User: What surface does this binder cover? The target is bacterial 4-hydroxy-4-methyl-2-oxoglutarate aldolase, and the binder is an 83-residue minibinder.

Target: MNSPATADLCDAFADEARVMRVELRDYGGLNAFHGPVRTVHCLNDNSRVAECLRGPGQGAVLVVDGGGSRECALVGDQLGAAAVANGWAGVVVNGCVRDRAVLGELRLGVRALGTNPRRSEKRGAGEVDVSVQIGEVEVRRGDWIYVDPDGVVVLDRAVMLPS

Starting binder: DDDEDSESSEEDEEQAERLLYVLRVLFRKLKKRRERGSSDEEDKEDIEEMIQLIRLIMQKLRKYPNDPEAQELIDKILSDDDF

A model of the two together, with the target as the first chain:
């Protein structure tokens, strides 16, 4: 339930913890979240994002490499609602979102570069569960991601901190 | 308000409130889309997906008994001609 602090993870796992070197803004209703990683790679087309979030999340965090594009939103109120309903812990988006008022009321982690009110294309492009690179960190399915106000940490396994 | 049903918990009430909020947002969005009357094929797909998500959320809300606000909204949605 409680998400470990990213600063504590860096202290405890200094040689293993990989910190994303990118400013991501907090748009969700949870300012800290973590889970096993699923990935999407796409450019201005959220078809694979929708595919993932409308499926079972099982506590995962979807890491979306949208190439840093600010041309459109990859996640809005419908997909945020789907993520909650389907048991996702959160989304981390190298790109934009929309409907921030709704997203901020969801019990869901949401991090993104910014907002854009334009919707994306939905032409079936993109790849699911491929390796992506965000903020100089390679992220793969099977990694674990930890997010809080200090940043984003990726580890290649689940970890627990002593209380 | 202390509910006589002791099966409710604080976490269950919070989850029900989150789902109820999302349901209201989606239903209001559906009503607005129906009023515009778009014939765009992509818009029709969006509406269908929205309806499916609304149904899923209503199903999940039935797991939280003794929430009359949720049941009232579910009844309203199921009786609406636009749904």

Advisor: It covers a patch with a nonpolar middle, made of target A81, A82, V84, A85, V102 and L106. Target D77 and Q78 sit alongside, and the charged rim includes R54, E105, R107, R119 and K122. The binder lays its first and second helices across this patch. All structures and binding outcomes here are computed, with no measurement behind them. Each step changes the binder and is compared with the reference, the best design so far.

User: Will L19Y/D46S/L56Y let the binder engage the target more strongly?

Advisor: No, less strongly, by prediction. In the starting design, binder L19 grazes target V84, D46 forms a salt bridge with target R119, and L56 rests on target A85. Serine gives up the charge and the tyrosines add bulk, but the variant has no reliable pose to show which matters.

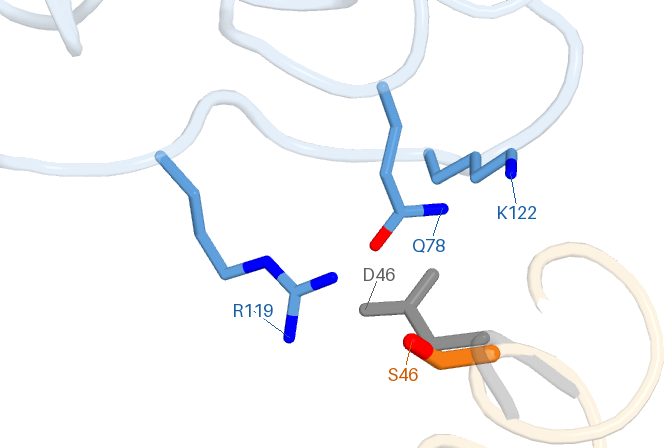
D46S near target Q78, R119 and K122, overlaid on the earlier pose, with the old side chain gray, the new orange and target residues blue. Only one of the repeated predictions is pictured each time, with dashes for its possible hydrogen bonds; the text counts only contacts that most of the models share.

User: If L26V/K29A/D46K were made, would binding suffer?

Advisor: Yes, predicted binding suffers badly. Alanine cannot keep binder K29's salt bridge to target D77 or its hydrogen bond to Q78. Lysine at 46 may repel target R119, while valine shortens a side chain that only brushes target Q78 and A81. The new placement is uncertain, so these are inferences.

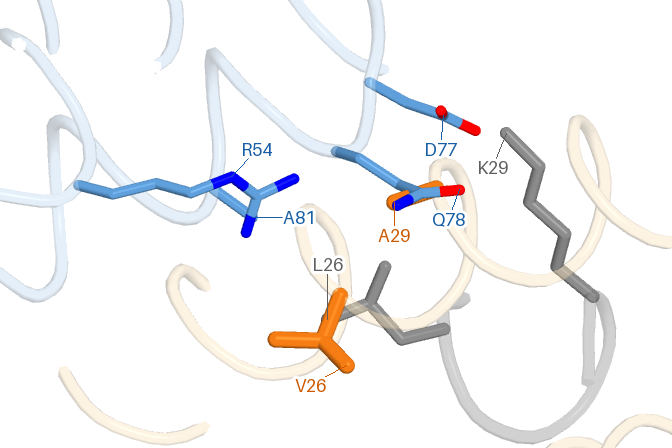
K29A and L26V near target D77, Q78 and A81, overlaid on the earlier pose.

User: Would Y21R/E49D/L53N make the binder better?

Advisor: Probably not; it looks far worse and finds no dependable pose. In the reference, binder Y21 lies against target V102 and E105, E49 pairs with target R54 and K122, and L53 covers target Q78, A81 and A82. Losing nonpolar cover and shortening the acid could both hurt.

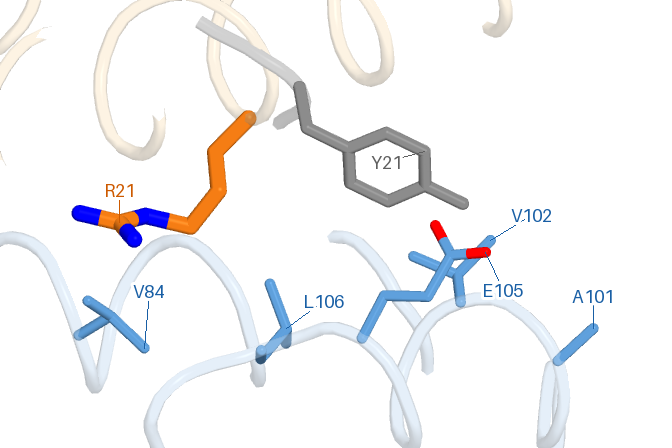
Y21R beside target V102, E105 and L106.

User: How does K29N/E49T/L53S alter the way the binder recognises the target?

Advisor: Predicted recognition worsens sharply, leaving the pose unresolved. Binder positions 29 and 49 lose the charges that pair with target D77, R54 and K122, and a small, polar serine at 53 seems a poor partner for the target's alanines.

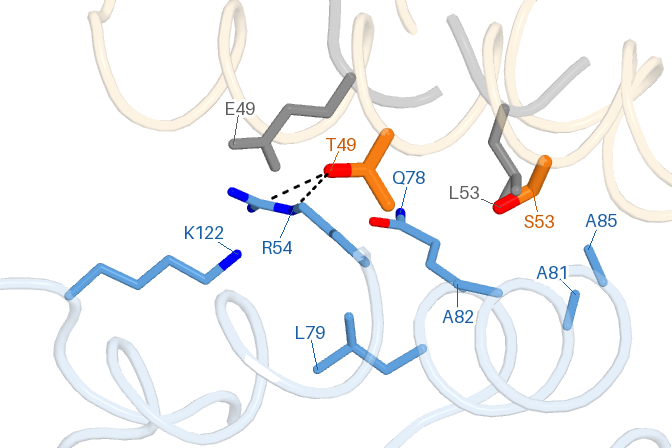
L53S and E49T near target R54, A81, A82 and K122.

User: What would you expect from L19F/L26M/E42L?

Advisor: Expect stronger binding, probably. On the first helix, binder F19 settles against target V84 and M26 against target D77 and Q78, where the leucines made only glancing contact. On the second, E42 skims target R119 and K122, whereas L42 has no lasting contact. Closer packing may help, though the step singles out no one change. This becomes the reference.

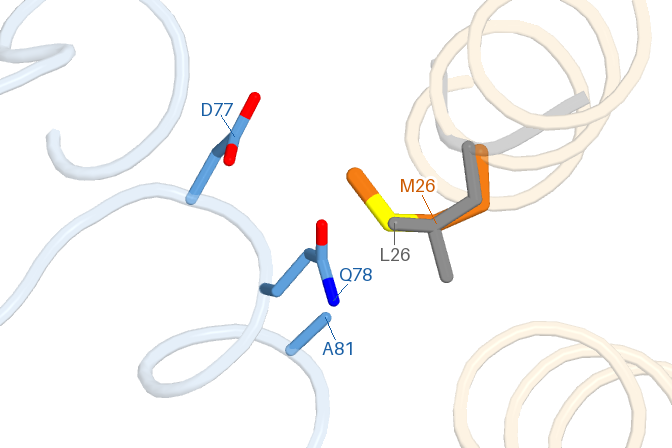
L26M beside target D77, Q78 and A81.

User: Will E11D/K29N/L53M strengthen engagement?

Advisor: No, it is predicted to be much weaker. Binder N29 hydrogen-bonds to target D77, but the salt bridge is gone. M53 touches target A82 without also covering A81 as leucine does, and binder Y21 slips off target V102. Position 11 has no steady contact either way, so the other changes are likelier causes.

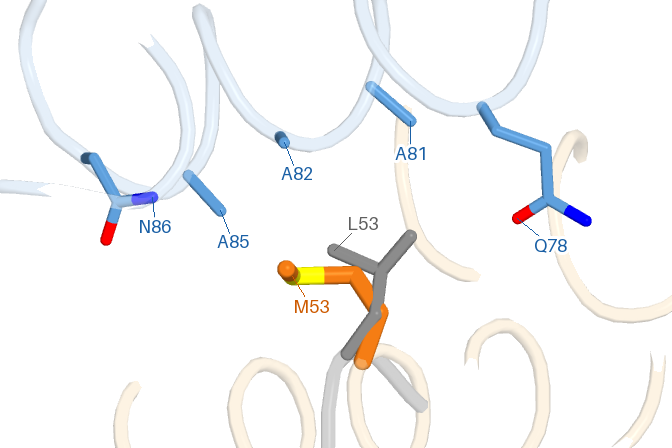
L53M near target A81, A82 and A85.

User: Would binding suffer with V25K/D46R/E49G?

Advisor: Yes, severely in the prediction, and no clear pose emerges. Glycine removes binder E49's salt bridge to target R54 and may loosen the helix. Positive charges also arrive at binder 25, which grazes target D77 and V102, and at 46, near target Q78 and the basic rim.

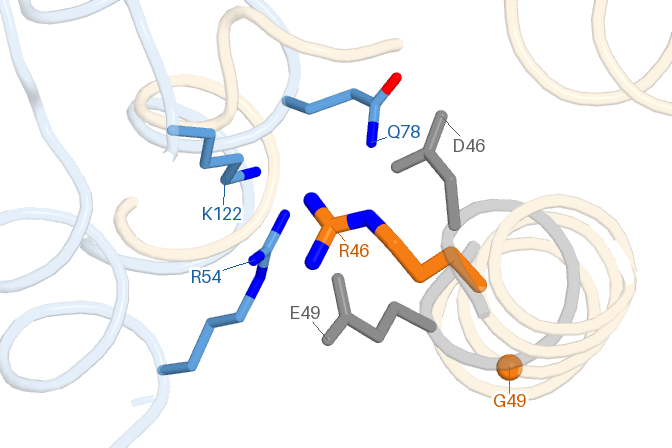
E49G and D46R near target R54, Q78 and K122, overlaid on the earlier pose.

User: Would D46Y alone make the binder better?

Advisor: Probably not; it looks worse. The tyrosine leans on target Q78, which the aspartate only brushes, but binder E49 stops packing against target R54. The ring may disturb its neighbour, so an added contact need not be a gain.

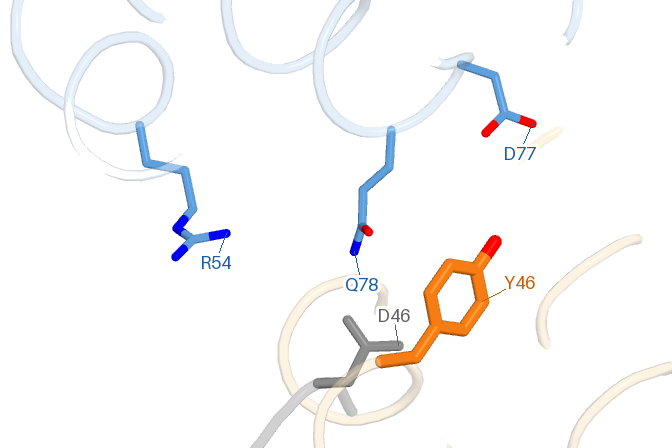
D46Y near target R54, D77 and Q78.

User: How does V22I/D46F/L56G alter recognition?

Advisor: It worsens in the prediction. Binder I22 fits against target A81, V84 and L106 more fully than valine, and F46 meets target Q78, but G56 gives up leucine's contact with target A85. That loss, or another ring at 46, may outweigh the extra packing.

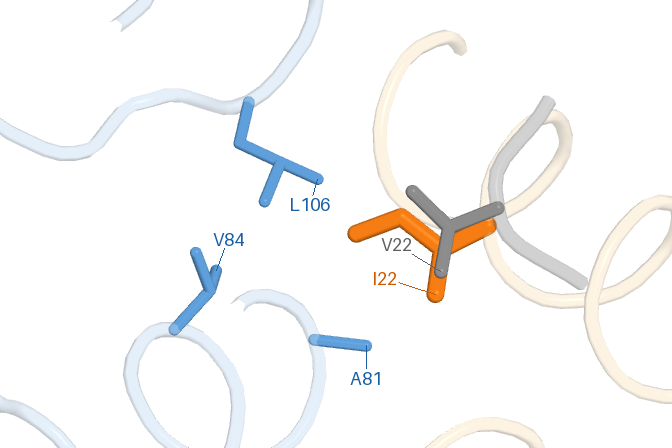
V22I beside target A81, V84 and L106.

User: What would you expect from F19L?

Advisor: Expect roughly unchanged binding, and the reference keeps F19. Restoring leucine loses the contact with target V84 at little apparent cost. This suggests that the earlier gain owes more to L26M, E42L or both.

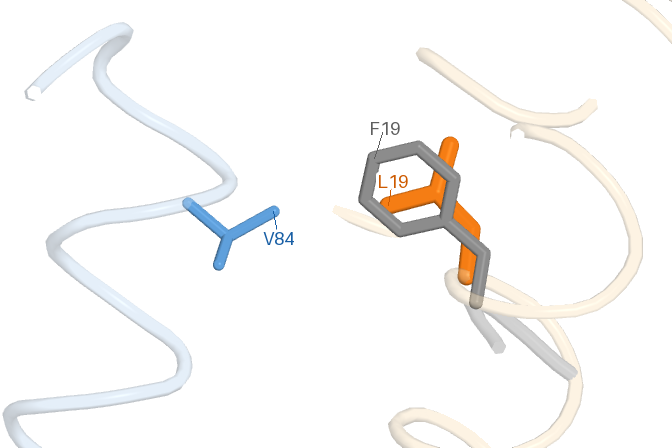
F19L beside target V84.

User: Will D46N let the binder engage more strongly?

Advisor: No, about as strongly, by prediction, so D46 stays. Asparagine turns a slight touch on target Q78 into a hydrogen bond. Binder M26 gains target A81, while binder K60 leaves target A85. In this reference, a small polar side chain seems sufficient at 46, even without charge.

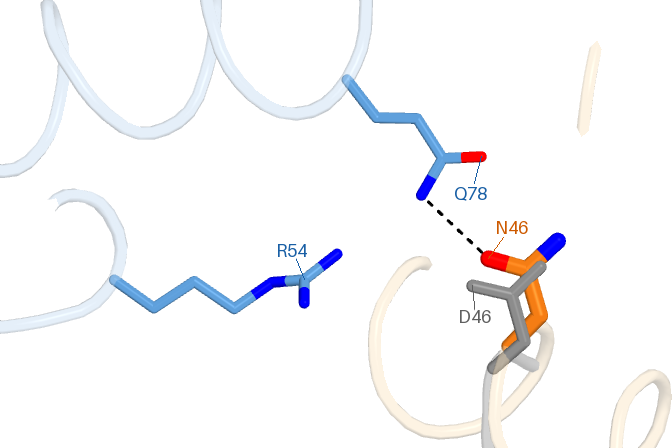
D46N near target R54 and Q78.

User: If E11L/Y21V/M26R were made, would binding suffer?

Advisor: Yes, a large loss is predicted, with no trustworthy pose. Valine may be too short to replace binder Y21 against target V102 and E105. Arginine puts a charge where binder M26 nestles against target D77 and Q78, and the nearby acid evidently does not rescue the combination. Binder E11 has no steady contact to lose.

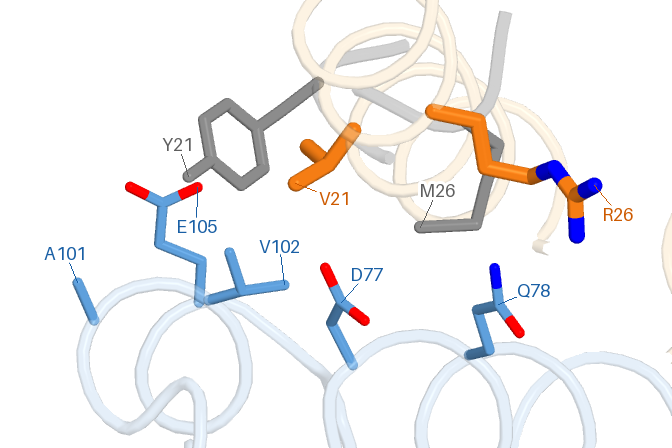
Y21V and M26R near target D77, Q78, V102 and E105.

User: Would K29L/M50W/L53Q be an improvement?

Advisor: Probably not; it looks worse, and the binder shifts. Binder L29 touches target D77 and V102 but cannot form lysine's salt bridge. W50 extends methionine's contact from target Q78 to D77, while Q53 loses leucine's close fit on target A81 and A82. A new salt bridge from binder R28 to target E105 apparently does not compensate.

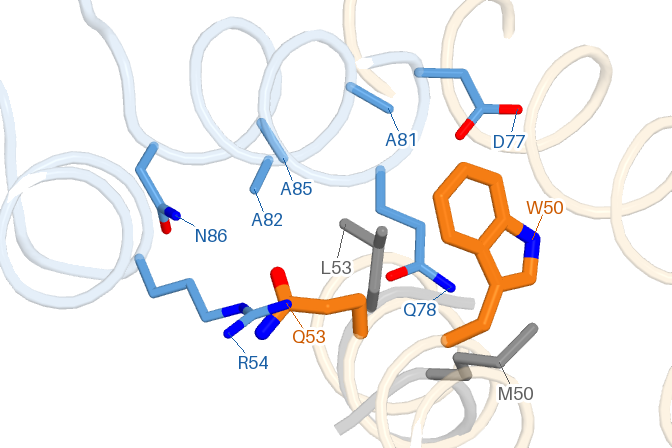
L53Q and M50W near target D77, Q78, A81 and A82.

User: How does V22K/V25F/L53H affect recognition?

Advisor: Modelled recognition worsens greatly, and the placement is uncertain. Lysine brings charge to binder 22, beside nonpolar target A81 and L106. Phenylalanine may crowd binder 25 against target D77 and V102, and histidine replaces the leucine covering target A81 and A82.

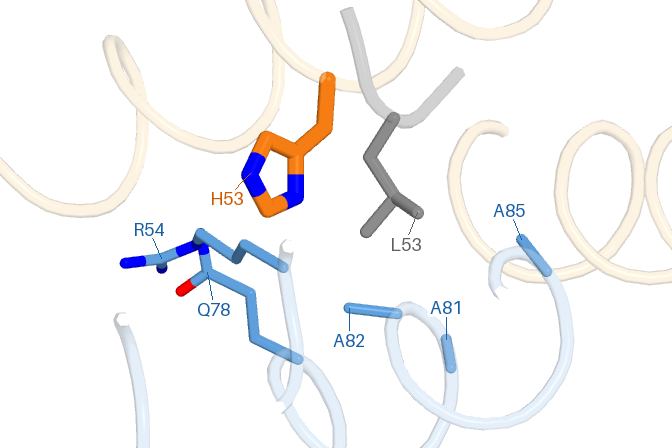
L53H near target Q78, A81 and A82.

User: What would you expect from Y21L/K29R/K60R?

Advisor: Expect much weaker binding, likely. Charge is preserved at binder 29, which pairs with target D77, and at 60, which rests on target A85, but arginine has a broader tip. Leucine also removes the ring lying against target V102 and E105. Without a credible pose, the cause stays open.

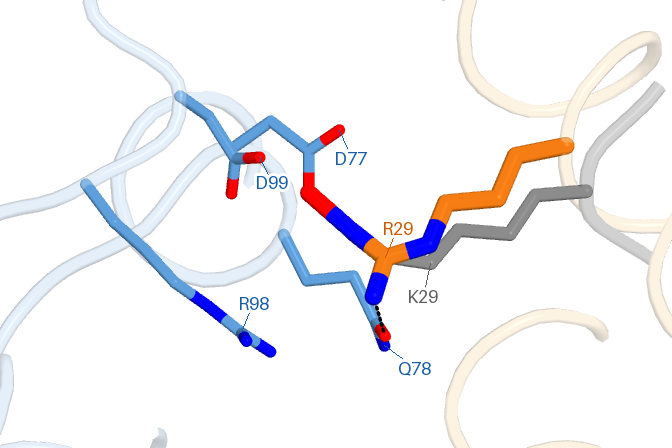
K29R near target D77, Q78 and R98.

User: Will E17R/L42Q/Q52P let the binder engage more strongly?

Advisor: Yes, far more strongly in the prediction, making this the reference. Binder Q42 lies against target R119 and K122, which leucine does not steadily reach. Binder R18 gains contacts with target R107 and the backbone of L106, and M26 gains target A81. Positions 17 and 52 have no steady target contact before or after. Proline could reshape the second helix, but no change is tested separately.

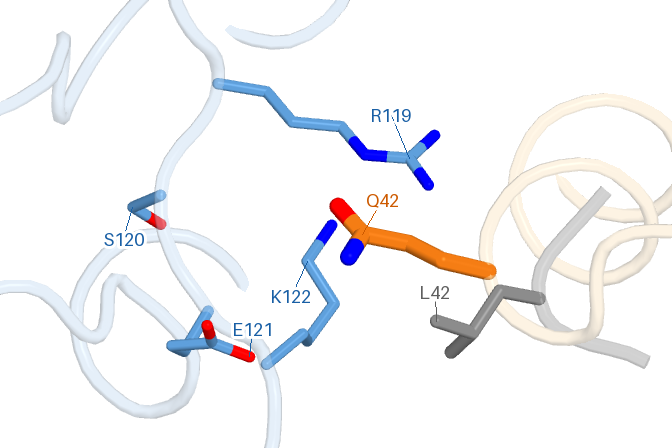
L42Q near target R119 and K122, with the old binder overlaid on the new pose.

User: Would binding suffer with Q15F/Q42E/D82S?

Advisor: Yes, predicted binding falls steeply. Binder F15 keeps glutamine's contact with target R107 and adds V84, while binder 82, in a loop, stays uninvolved. E42 forms a salt bridge with target R119 but no longer rests on K122 and sits near the like charge of target E121. Binder R33 also approaches target R119, and hydrogen bonds from binder R18 and D46 disappear. Repulsion and those lost bonds may outweigh the new pairing.

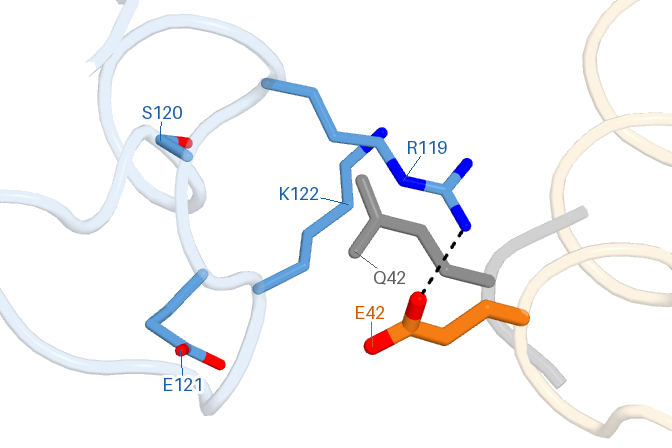
Q42E near target R119, E121 and K122.

User: Would R18H make the binder better?

Advisor: Probably, yes, and it becomes the reference. Arginine touches target R107 and hydrogen-bonds to the backbone of L106. Histidine tucks against target V84, L106 and R107 and bonds to R107's backbone instead, while binder E49 gains a salt bridge to target K122. A compact, mostly neutral ring plausibly suits this nonpolar edge beside a positive charge.

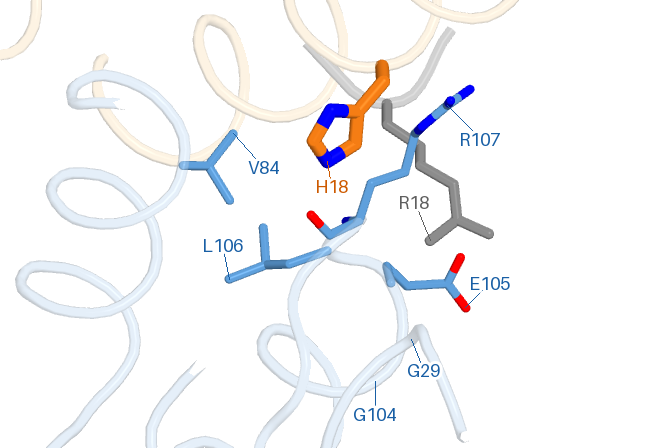
R18H beside target V84, L106 and R107.

User: Which design is best overall, and what does this target want?

Advisor: The best carries E17R/R18H/L19F/L26M/E42Q/Q52P. It has a confidently modelled interface and is predicted to bind far better than the start.

Final binder: DDDEDSESSEEDEEQARHFLYVLRVMFRKLKKRRERGSSDEQDKEDIEEMIPLIRLIMQKLRKYPNDPEAQELIDKILSDDDF

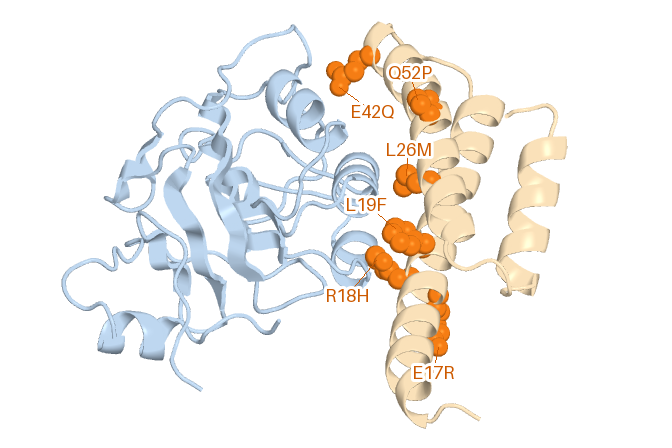
The whole final complex, with the target pale blue, the binder pale orange and side chains that differ from the start as orange spheres.

The predictions favor nonpolar cover across the middle: binder V22, M26 and L53 around target A81, L56 on target A85, and V25 and Y21 by target V102 and E105. Around it, they favor lysine at binder 29 for target D77, glutamate at 49 for target R54 and K122, neutral glutamine at 42 by target R119, and histidine at 18 by target R107. Binder 19 tolerates leucine or phenylalanine, and 46 aspartate or asparagine.

The histidine preference and the penalty for tyrosine at 46 rest on single changes, while the other preferences are inferred from contacts and combinations. With that caution, the predictions favor avoiding rings or positive charge at binder 46, charge over the nonpolar middle, polar replacements for L53, and loss of the salt bridges from K29 and E49.